# Nanobody substitutions against a chemoreceptor zinc-binding domain

The target is a chemoreceptor zinc-binding domain-containing protein from unclassified Bacteroidota.

Target sequence: MNIDFYLAKHKHLMWKIRLKAFLIGLKDMEEKQVVSHHDCDLGKWLDNFAMNEYKNIEELKKLEKLHIKMHNVVADIVRVKNENNMEEACKLYKMMKAYSDNIIALLDIVDNKLKQIG

Starting nanobody, numbered sequentially: EVQLVESGGGLVQPGGSLRLSCAASGSISRFSIMAWYRQAPGKGRELVAGILLETDAGYADSVKGRFTISRDNAKNTLYLQMNSLRPEDTAVYYCAFFEFSVNSSGDPEYWGQGTLVTVSS

Co-folded model of the target and the binder:
Amino acid sequence: MNIDFYLAKHKHLMWKIRLKAFLIGLKDMEEKQVVSHHDCDLGKWLDNFAMNEYKNIEELKKLEKLHIKMHNVVADIVRVKNENNMEEACKLYKMMKAYSDNIIALLDIVDNKLKQIG
Amino acid sequence: EVQLVESGGGLVQPGGSLRLSCAASGSISRFSIMAWYRQAPGKGRELVAGILLETDAGYADSVKGRFTISRDNAKNTLYLQMNSLRPEDTAVYYCAFFEFSVNSSGDPEYWGQGTLVTVSS
Repeated sequence: MNIDFYLAKHKHLMWKIRLKAFLIGLKDMEEKQVVSHHDCDLGKWLDNFAMNEYKNIEELKKLEKLHIKMHNVVADIVRVKNENNMEEACKLYKMMKAYSDNIIALLDIVDNKLKQIG
Repeated sequence: EVQLVESGGGLVQPGGSLRLSCAASGSISRFSIMAWYRQAPGKGRELVAGILLETDAGYADSVKGRFTISRDNAKNTLYLQMNSLRPEDTAVYYCAFFEFSVNSSGDPEYWGQGTLVTVSS
């Protein structure tokens, strides 16, 4: 299964914006939508193909770990915001942004390494 | 740095209409969320409407069906069309813009100074 790294990065940006819109009260969000985002093409690609086929790429292991952490923190943001704890939701959003920035950087590194494997 | 200036507020009778404008000193294409907030006397500032990117609008329940948010990238302006105005819509209205690389707070990076809307018979 091939993954589109450009699309994966774009989807991460869109989720950050959508989560911000939720945080400020512009849009509602359900935990089911959060789970569906974690189950996106990147998660499926990592689970089903990439870790088995490209096991010598260390950045792929880091990407998998950060993807799991990002999923968990996004779920926590939705939960604590819906519990009316805005201060904690903002702290977690800051953490999520840091994970997202690292994921995007790792996607570029992995993309380049996979282009070298032919 | 971007400066935001609201205009179009005023005194209007119940059932009337107003169109608010928020002129930006620079390109509005750089913002991920552009929104209108309002603050009634004795109350906190509340979200009224917002637009994600170009077309994805959201509204507070109290204004759905009556208010329409829109943007004009050529004029670097955000609009709020307010129809069927009610006395409870009386407030100072503020525009607020969020950058793509936003800080992690719930607060917008840029605020206007506000424009007063008074709905009274």

All structures and binding effects here are computed, and none has been tested experimentally.

## The CDR2 and CDR3 loops

Where G50S and S104D are made, predicted affinity drops steeply. Binder Gly50 originally grazes target Leu26, while binder Ser104 rests against target Lys94. An aspartate near lysine looks attractive, but the variant cannot be placed reliably, so its contacts offer no explanation. The starting design remains the incumbent.

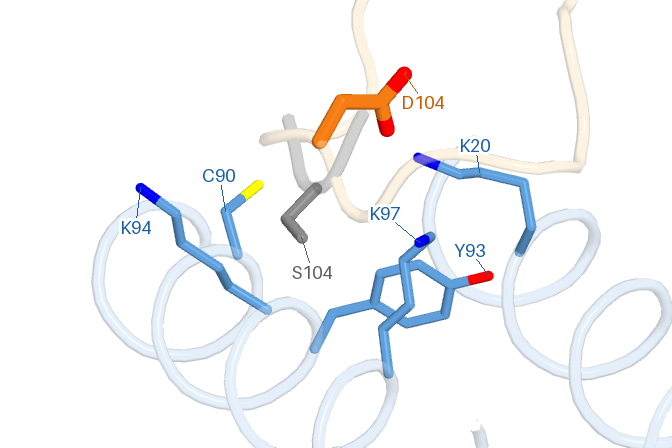
S104D overlaid on the earlier pose near target Tyr93, Lys94 and Lys97, with the old side chain gray, the new one orange and target residues blue. Only one of the repeated predictions is pictured each time, with dashes for its possible hydrogen bonds; the description keeps to bonds found in a majority of the models.

Looking at A57P and S104T, the computed binding verdict is strongly favorable. Binder residue 57 keeps its backbone hydrogen bond to target Lys27, and proline may stiffen that stretch of CDR2. Thr104 trades the serine's contact with target Lys94 for a light touch on Lys97, and binder Phe100 gains target Met14. Neither substitution can be credited alone, and both carry forward.

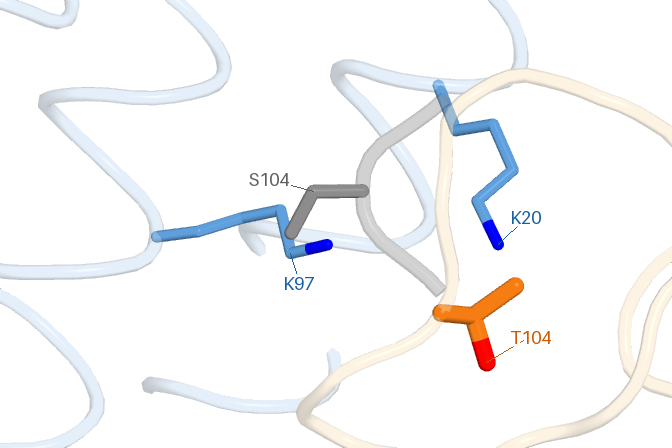
S104T near target Lys20 and Lys97, with the old binder overlaid on the new pose.

Under S32G and V102L, modelled affinity moves downward. In CDR1, glycine retains little of the serine's contact with target Ile17. In CDR3, Val102 skims target Leu13, Lys16 and Lys97, whereas leucine finds no lasting partner. Binder Phe31 and Leu52 move onto Ile17, apparently without compensating, and Phe100 loses target Met14. The incumbent stays.

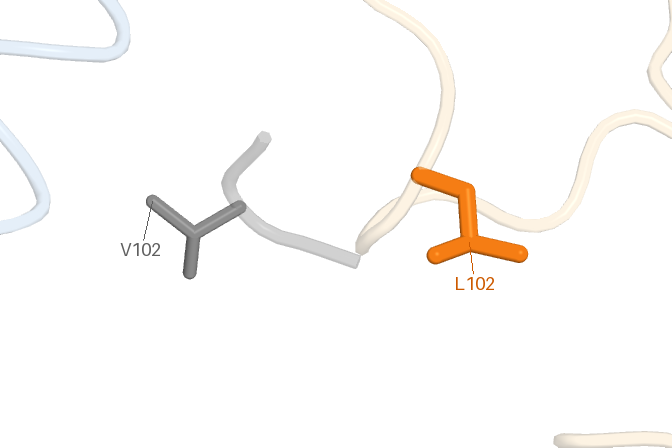
V102L with the old binder overlaid on the new pose and no target residue close enough to draw.

Judged against the incumbent, G50W with P57Q confers greatly diminished predicted binding. The incumbent has Gly50 beside target Leu26 and the Pro57 backbone bonded to target Lys27, but the variant has no dependable placement. Tryptophan may crowd the site, or losing proline may loosen the loop. Neither is kept.

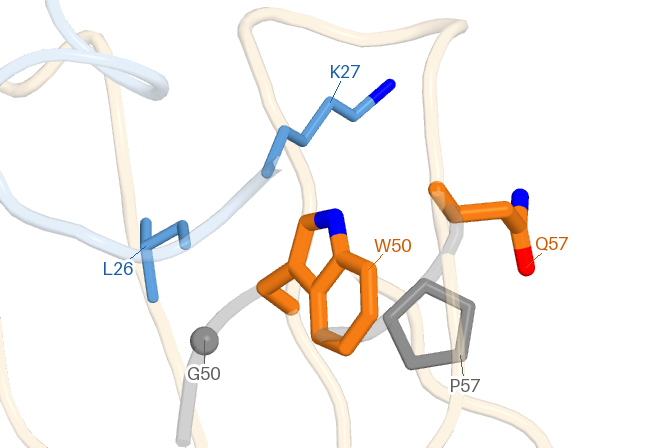
G50W and P57Q with target Leu26 and Lys27.

## Around target Ile17 and Lys20

Modelling estimates that L53A with F98Y greatly diminishes binding. Binder Leu53 covers target Met14 and Ile17, which the short alanine no longer engages. Tyr98 keeps the phenylalanine's contacts with target Lys20 and Ile24. Binder Leu52 gains target Leu26, while Phe100 loses Met14. Lost hydrophobic cover at 53 seems the likelier cause, and the pair is dropped.

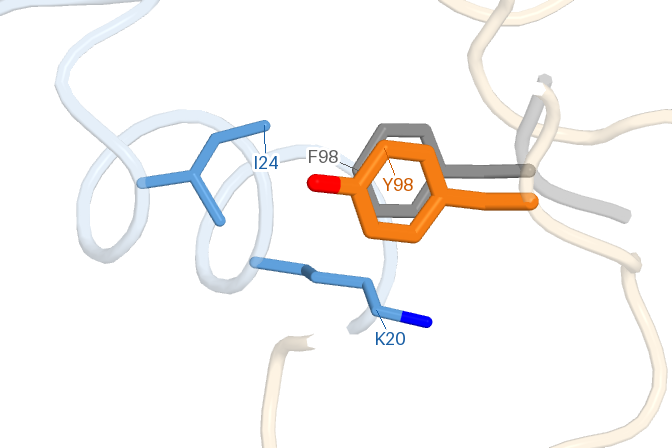
F98Y with target Lys20 and Ile24.

For the S32N variant, the interface is predicted to bind better. Asparagine lies against target Ile17 as serine does, but its neighbors shift. Binder Ile33 gains Ile17, and Phe100 exchanges target Met14 for Lys16 and Lys20, while binder Ile33 and Phe98 release target Ile24. The larger side chain may seat the loops better along this helix. This isolated substitution joins the incumbent.

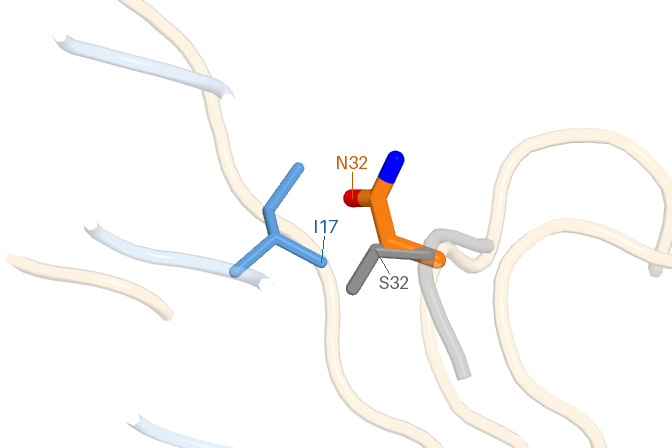
S32N with target Ile17.

Where L53P and F100L are made, predicted affinity slips. Pro53 still meets target Met14 and Ile17, and Leu100 still meets target Lys16, Ile17 and Lys20. Elsewhere, gains and losses are mixed: the backbone of binder Ser101 bonds to target Lys97, for example, while Val102 leaves target Lys9 and Leu13. The contacts give no clear cause, and the incumbent stands.

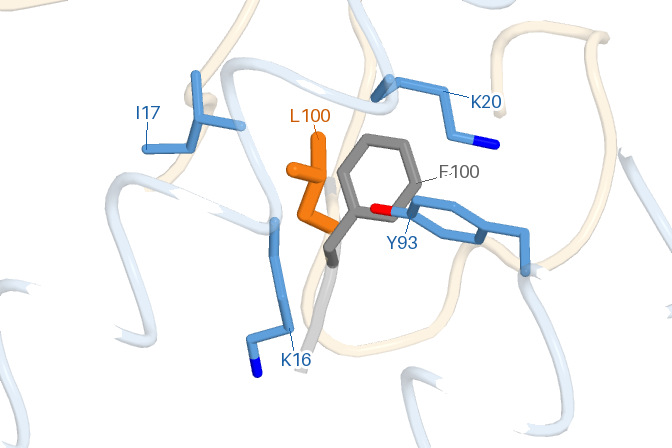
F100L near target Lys16, Ile17, Lys20 and Tyr93, with the old binder overlaid on the new pose.

Looking at G50A and F100Y, the computed verdict is strongly unfavorable. The additions are small, a methyl beside target Leu26 and a hydroxyl on the ring that covers target Lys16, Ile17 and Lys20. Yet no trustworthy complex emerges. Either site might be short of room, and neither change is retained.

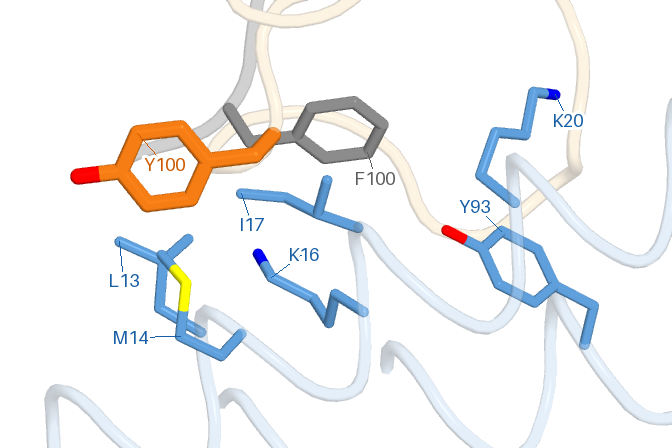
F100Y overlaid on the earlier pose near target Lys16, Ile17, Lys20 and Tyr93.

Under I33V, expected affinity moves sharply downward. Binder Ile33 nestles against target Ile17, Lys20 and Ala21, whereas valine only brushes Ile17, Ile24 and Leu26. With no accompanying substitution, the loss traces to a side chain one carbon smaller, suggesting that isoleucine's reach is needed to fill this spot. Ile33 stays.

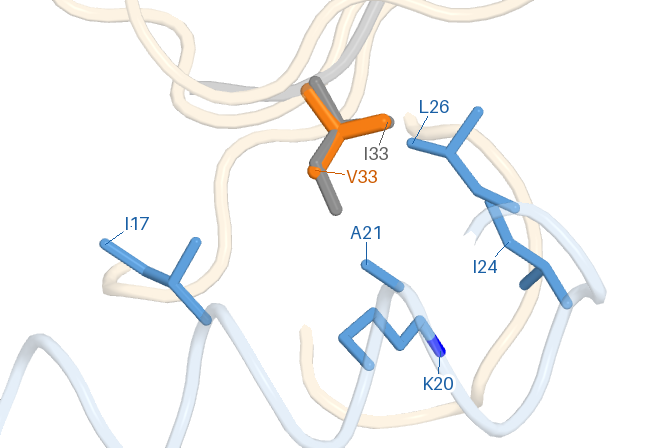
I33V with target Ile17, Lys20, Ala21, Ile24 and Leu26.

## The flanks near target Leu26 and Asp101

Judged against the incumbent, G58Y with V102K confers much weaker predicted binding. Binder Gly58 sits lightly against target Leu26 and Lys27, and Val102 contacts target Lys9, Leu13 and Ile104. The variant's position is uncertain. A ring in place of glycine could clash, and lysine could suit a largely hydrophobic patch beside another lysine poorly. Both are discarded.

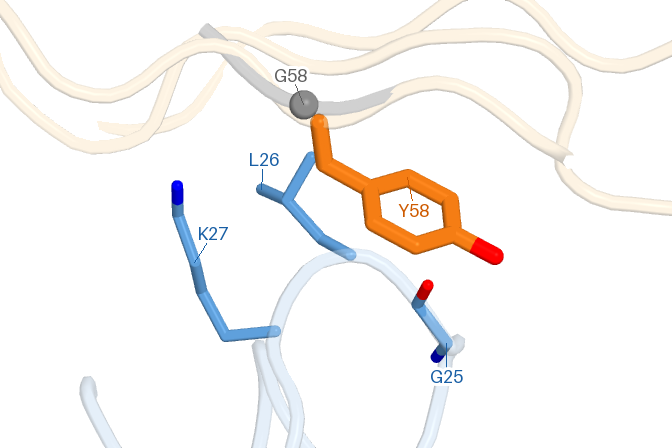
G58Y overlaid on the earlier pose near target Gly25, Leu26 and Lys27.

Modelling estimates that T104S with P108K boosts binding. Binder Thr104 hardly reaches target Asp101, but serine hydrogen-bonds to it through both side chain and backbone, bonds to target Lys16 and leans on Lys97. Binder residue 108 has no persistent target contact before or after, and Glu109 loses its salt bridge to target Lys20.

Both substitutions carry forward. The new polar network is a plausible cause, but the starting design also has Ser104 and lacks these bonds. The surrounding loop probably matters, perhaps including the removal of Pro108.

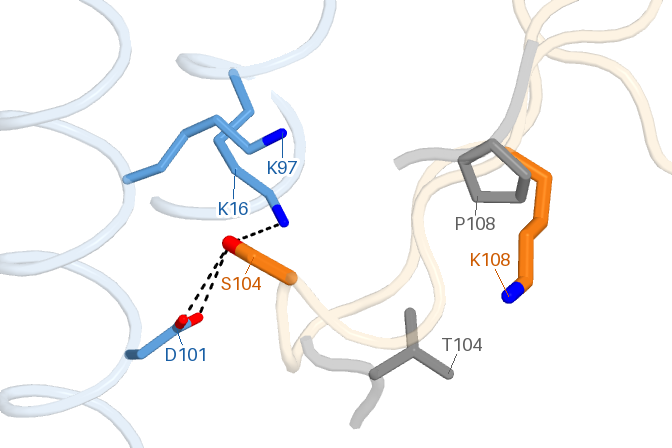
T104S and P108K with target Lys16, Lys97 and Asp101, the old binder overlaid on the new pose.

For the G50F and L53V variant, the modelled interface binds far worse. Phe50 makes fuller contact with target Leu26 than glycine does, but Val53 loses target Met14 and Ile17. Binder Ile33 shifts from target Ile17 and Lys20 toward Ile24 and Leu26, and framework Tyr37 bonds to the Ile24 backbone. The new contacts seem to come at the expense of the central ones, and the incumbent holds.

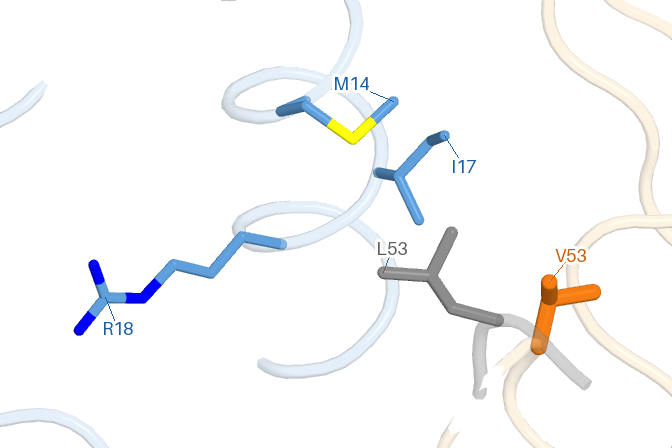
L53V with target Met14, Ile17 and Arg18.

Where S101I and D107N are made, predicted affinity falls. The backbone of binder Ser101 bonds to target Lys16, and Asp107 forms salt bridges with target Lys16 and Lys97. Their replacements make only glancing contacts, and binder Ser104 also loses both lysines. Although binder Glu109 regains target Lys20, dismantling this network probably costs more. The pair is not kept.

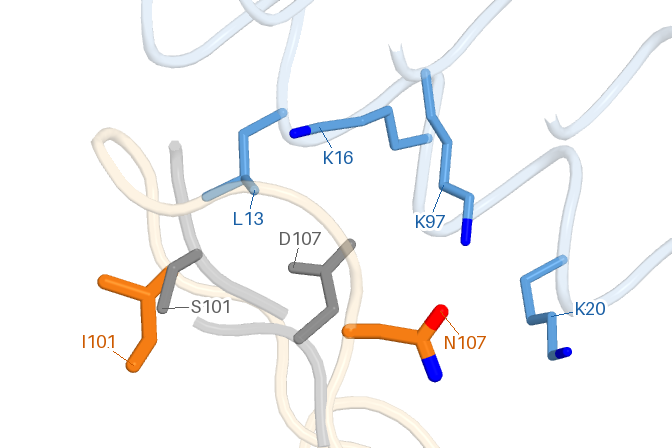
D107N and S101I with target Leu13, Lys16, Lys20 and Lys97.

Looking at P57K and S105A, the computed verdict is neutral. Lys57 preserves the bond to target Lys27, as a backbone interaction can, and binder residue 105 has no stable partner in either form. Proline therefore appears dispensable at 57 in this setting, which cautions against crediting rigidity for the earlier gain. The incumbent is unchanged.

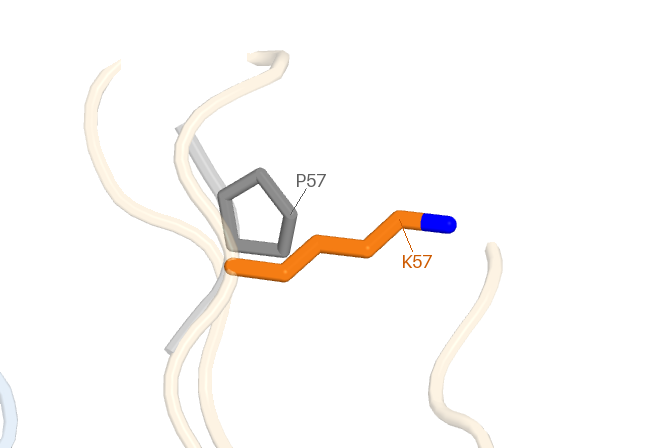
P57K, with no target residue close enough to draw.

Under G50P and D107S, predicted affinity moves far downward. Proline constrains the backbone beside target Leu26, and serine removes the charge that pairs with target Lys16 and Lys97. Either could hurt, but without a credible bound arrangement the cause stays open. Neither carries forward.

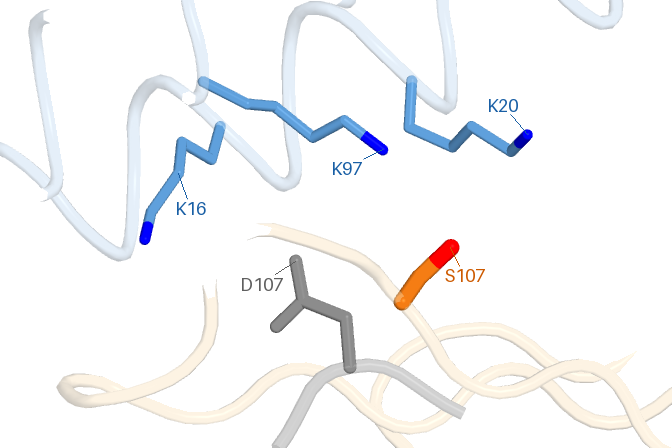
D107S with target Lys16, Lys20 and Lys97.

## The CDR3 aromatics and the charged rim

Judged against the incumbent, F98Y with N103D confers essentially no change in predicted binding. Either ring at 98 lies against target Lys20. Binder Asn103 lightly touches target Lys16 and Asp101, and aspartate puts a like charge near Asp101 without an evident net penalty. The incumbent remains, but the tolerance of Tyr98 here points further toward L53A as the earlier liability.

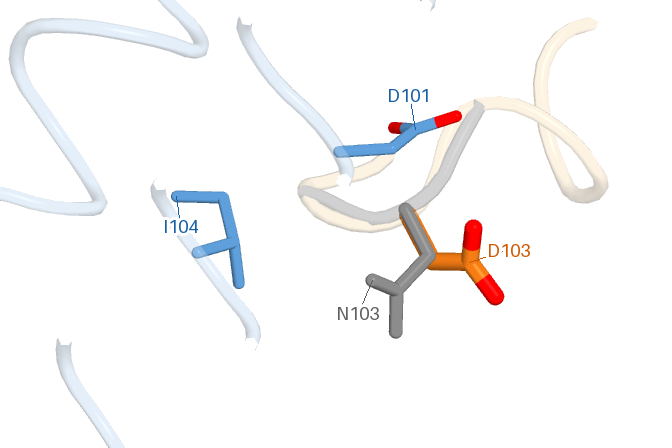
N103D with target Asp101 and Ile104.

Modelling estimates that N32H with F100K diminishes binding. His32 retains target Ile17. Lys100 keeps contact with target Ile17 and Lys20 and adds a hydrogen bond to Tyr93, but brings positive charge close to Lys20. Binder Ser104 and Asp107 lose their bonds to target Lys16, which the Val102 backbone picks up, and Ile33 loses Ile17. Repulsion and rearrangement may outweigh the new bonds, and the pair is dropped.

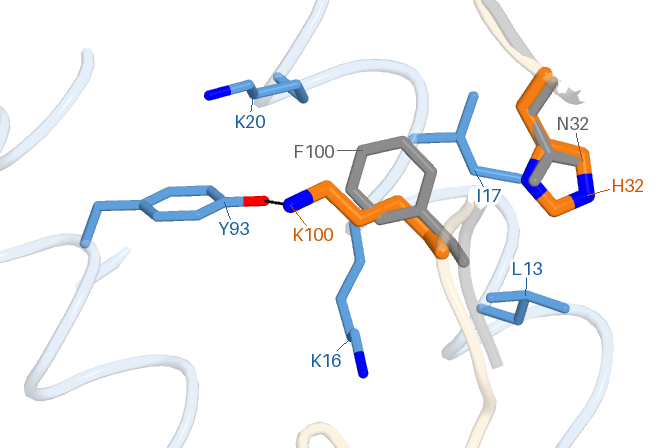
F100K and N32H with target Lys16, Ile17, Lys20 and Tyr93.

For the D56E variant, the interface is expected to bind about the same. Binder Asp56 pairs with target Lys27, while the longer glutamate pairs with target Arg18, and binder Ile33 loses target Ile17. One salt bridge seems to stand in for the other. Asp56 is retained.

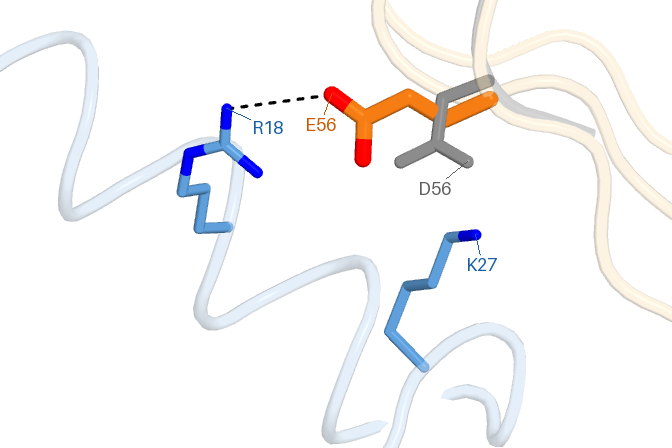
D56E with target Arg18 and Lys27.

## The whole interface

The best design carries S32N, A57P and P108K, with position 104 back at serine. It is predicted to bind far better than the start, with a confidently modelled interface.

Final sequence: EVQLVESGGGLVQPGGSLRLSCAASGSISRFNIMAWYRQAPGKGRELVAGILLETDPGYADSVKGRFTISRDNAKNTLYLQMNSLRPEDTAVYYCAFFEFSVNSSGDKEYWGQGTLVTVSS

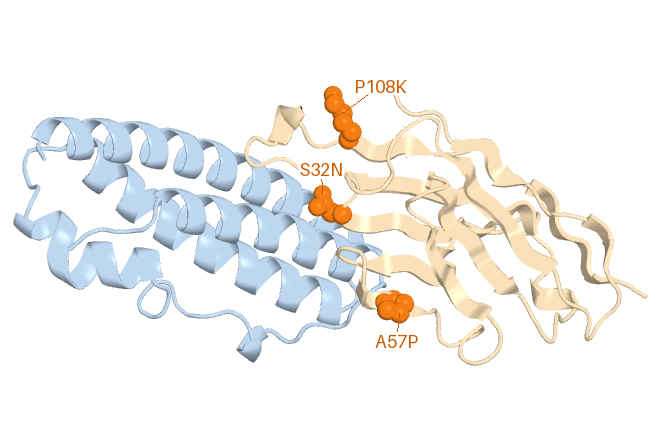
The final complex, with the target pale blue, the binder pale orange and side chains that differ from the start as orange spheres.

The predictions favor close hydrophobic cover of the target helix bearing Met14, Ile17, Lys20 and Ala21. The clearest evidence, from single substitutions, supports isoleucine over valine at binder position 33 and asparagine over serine at 32. Paired substitutions suggest keeping Leu53 and Phe100, while 98 appears to accept phenylalanine or tyrosine. Binder Leu47 and Leu52, never varied, extend the cover toward the adjoining target loop.

Around that core, the models favor hydrophobic Val102 against target Leu13 and Ile104, plus a polar network from binder Ser101, Ser104 and Asp107 to target Lys16, Lys97 and Asp101. Either acidic residue serves at binder position 56, and 57 binds through its backbone.

The predictions argue against shortening the central aliphatic side chains, neutralizing Asp107, putting lysine at 100 or 102, or adding bulk at Gly58, though most of that evidence comes from pairs. Every variant replacing binder Gly50 also carries a second change, but all are predicted to bind far worse, so glycine is the favored choice there.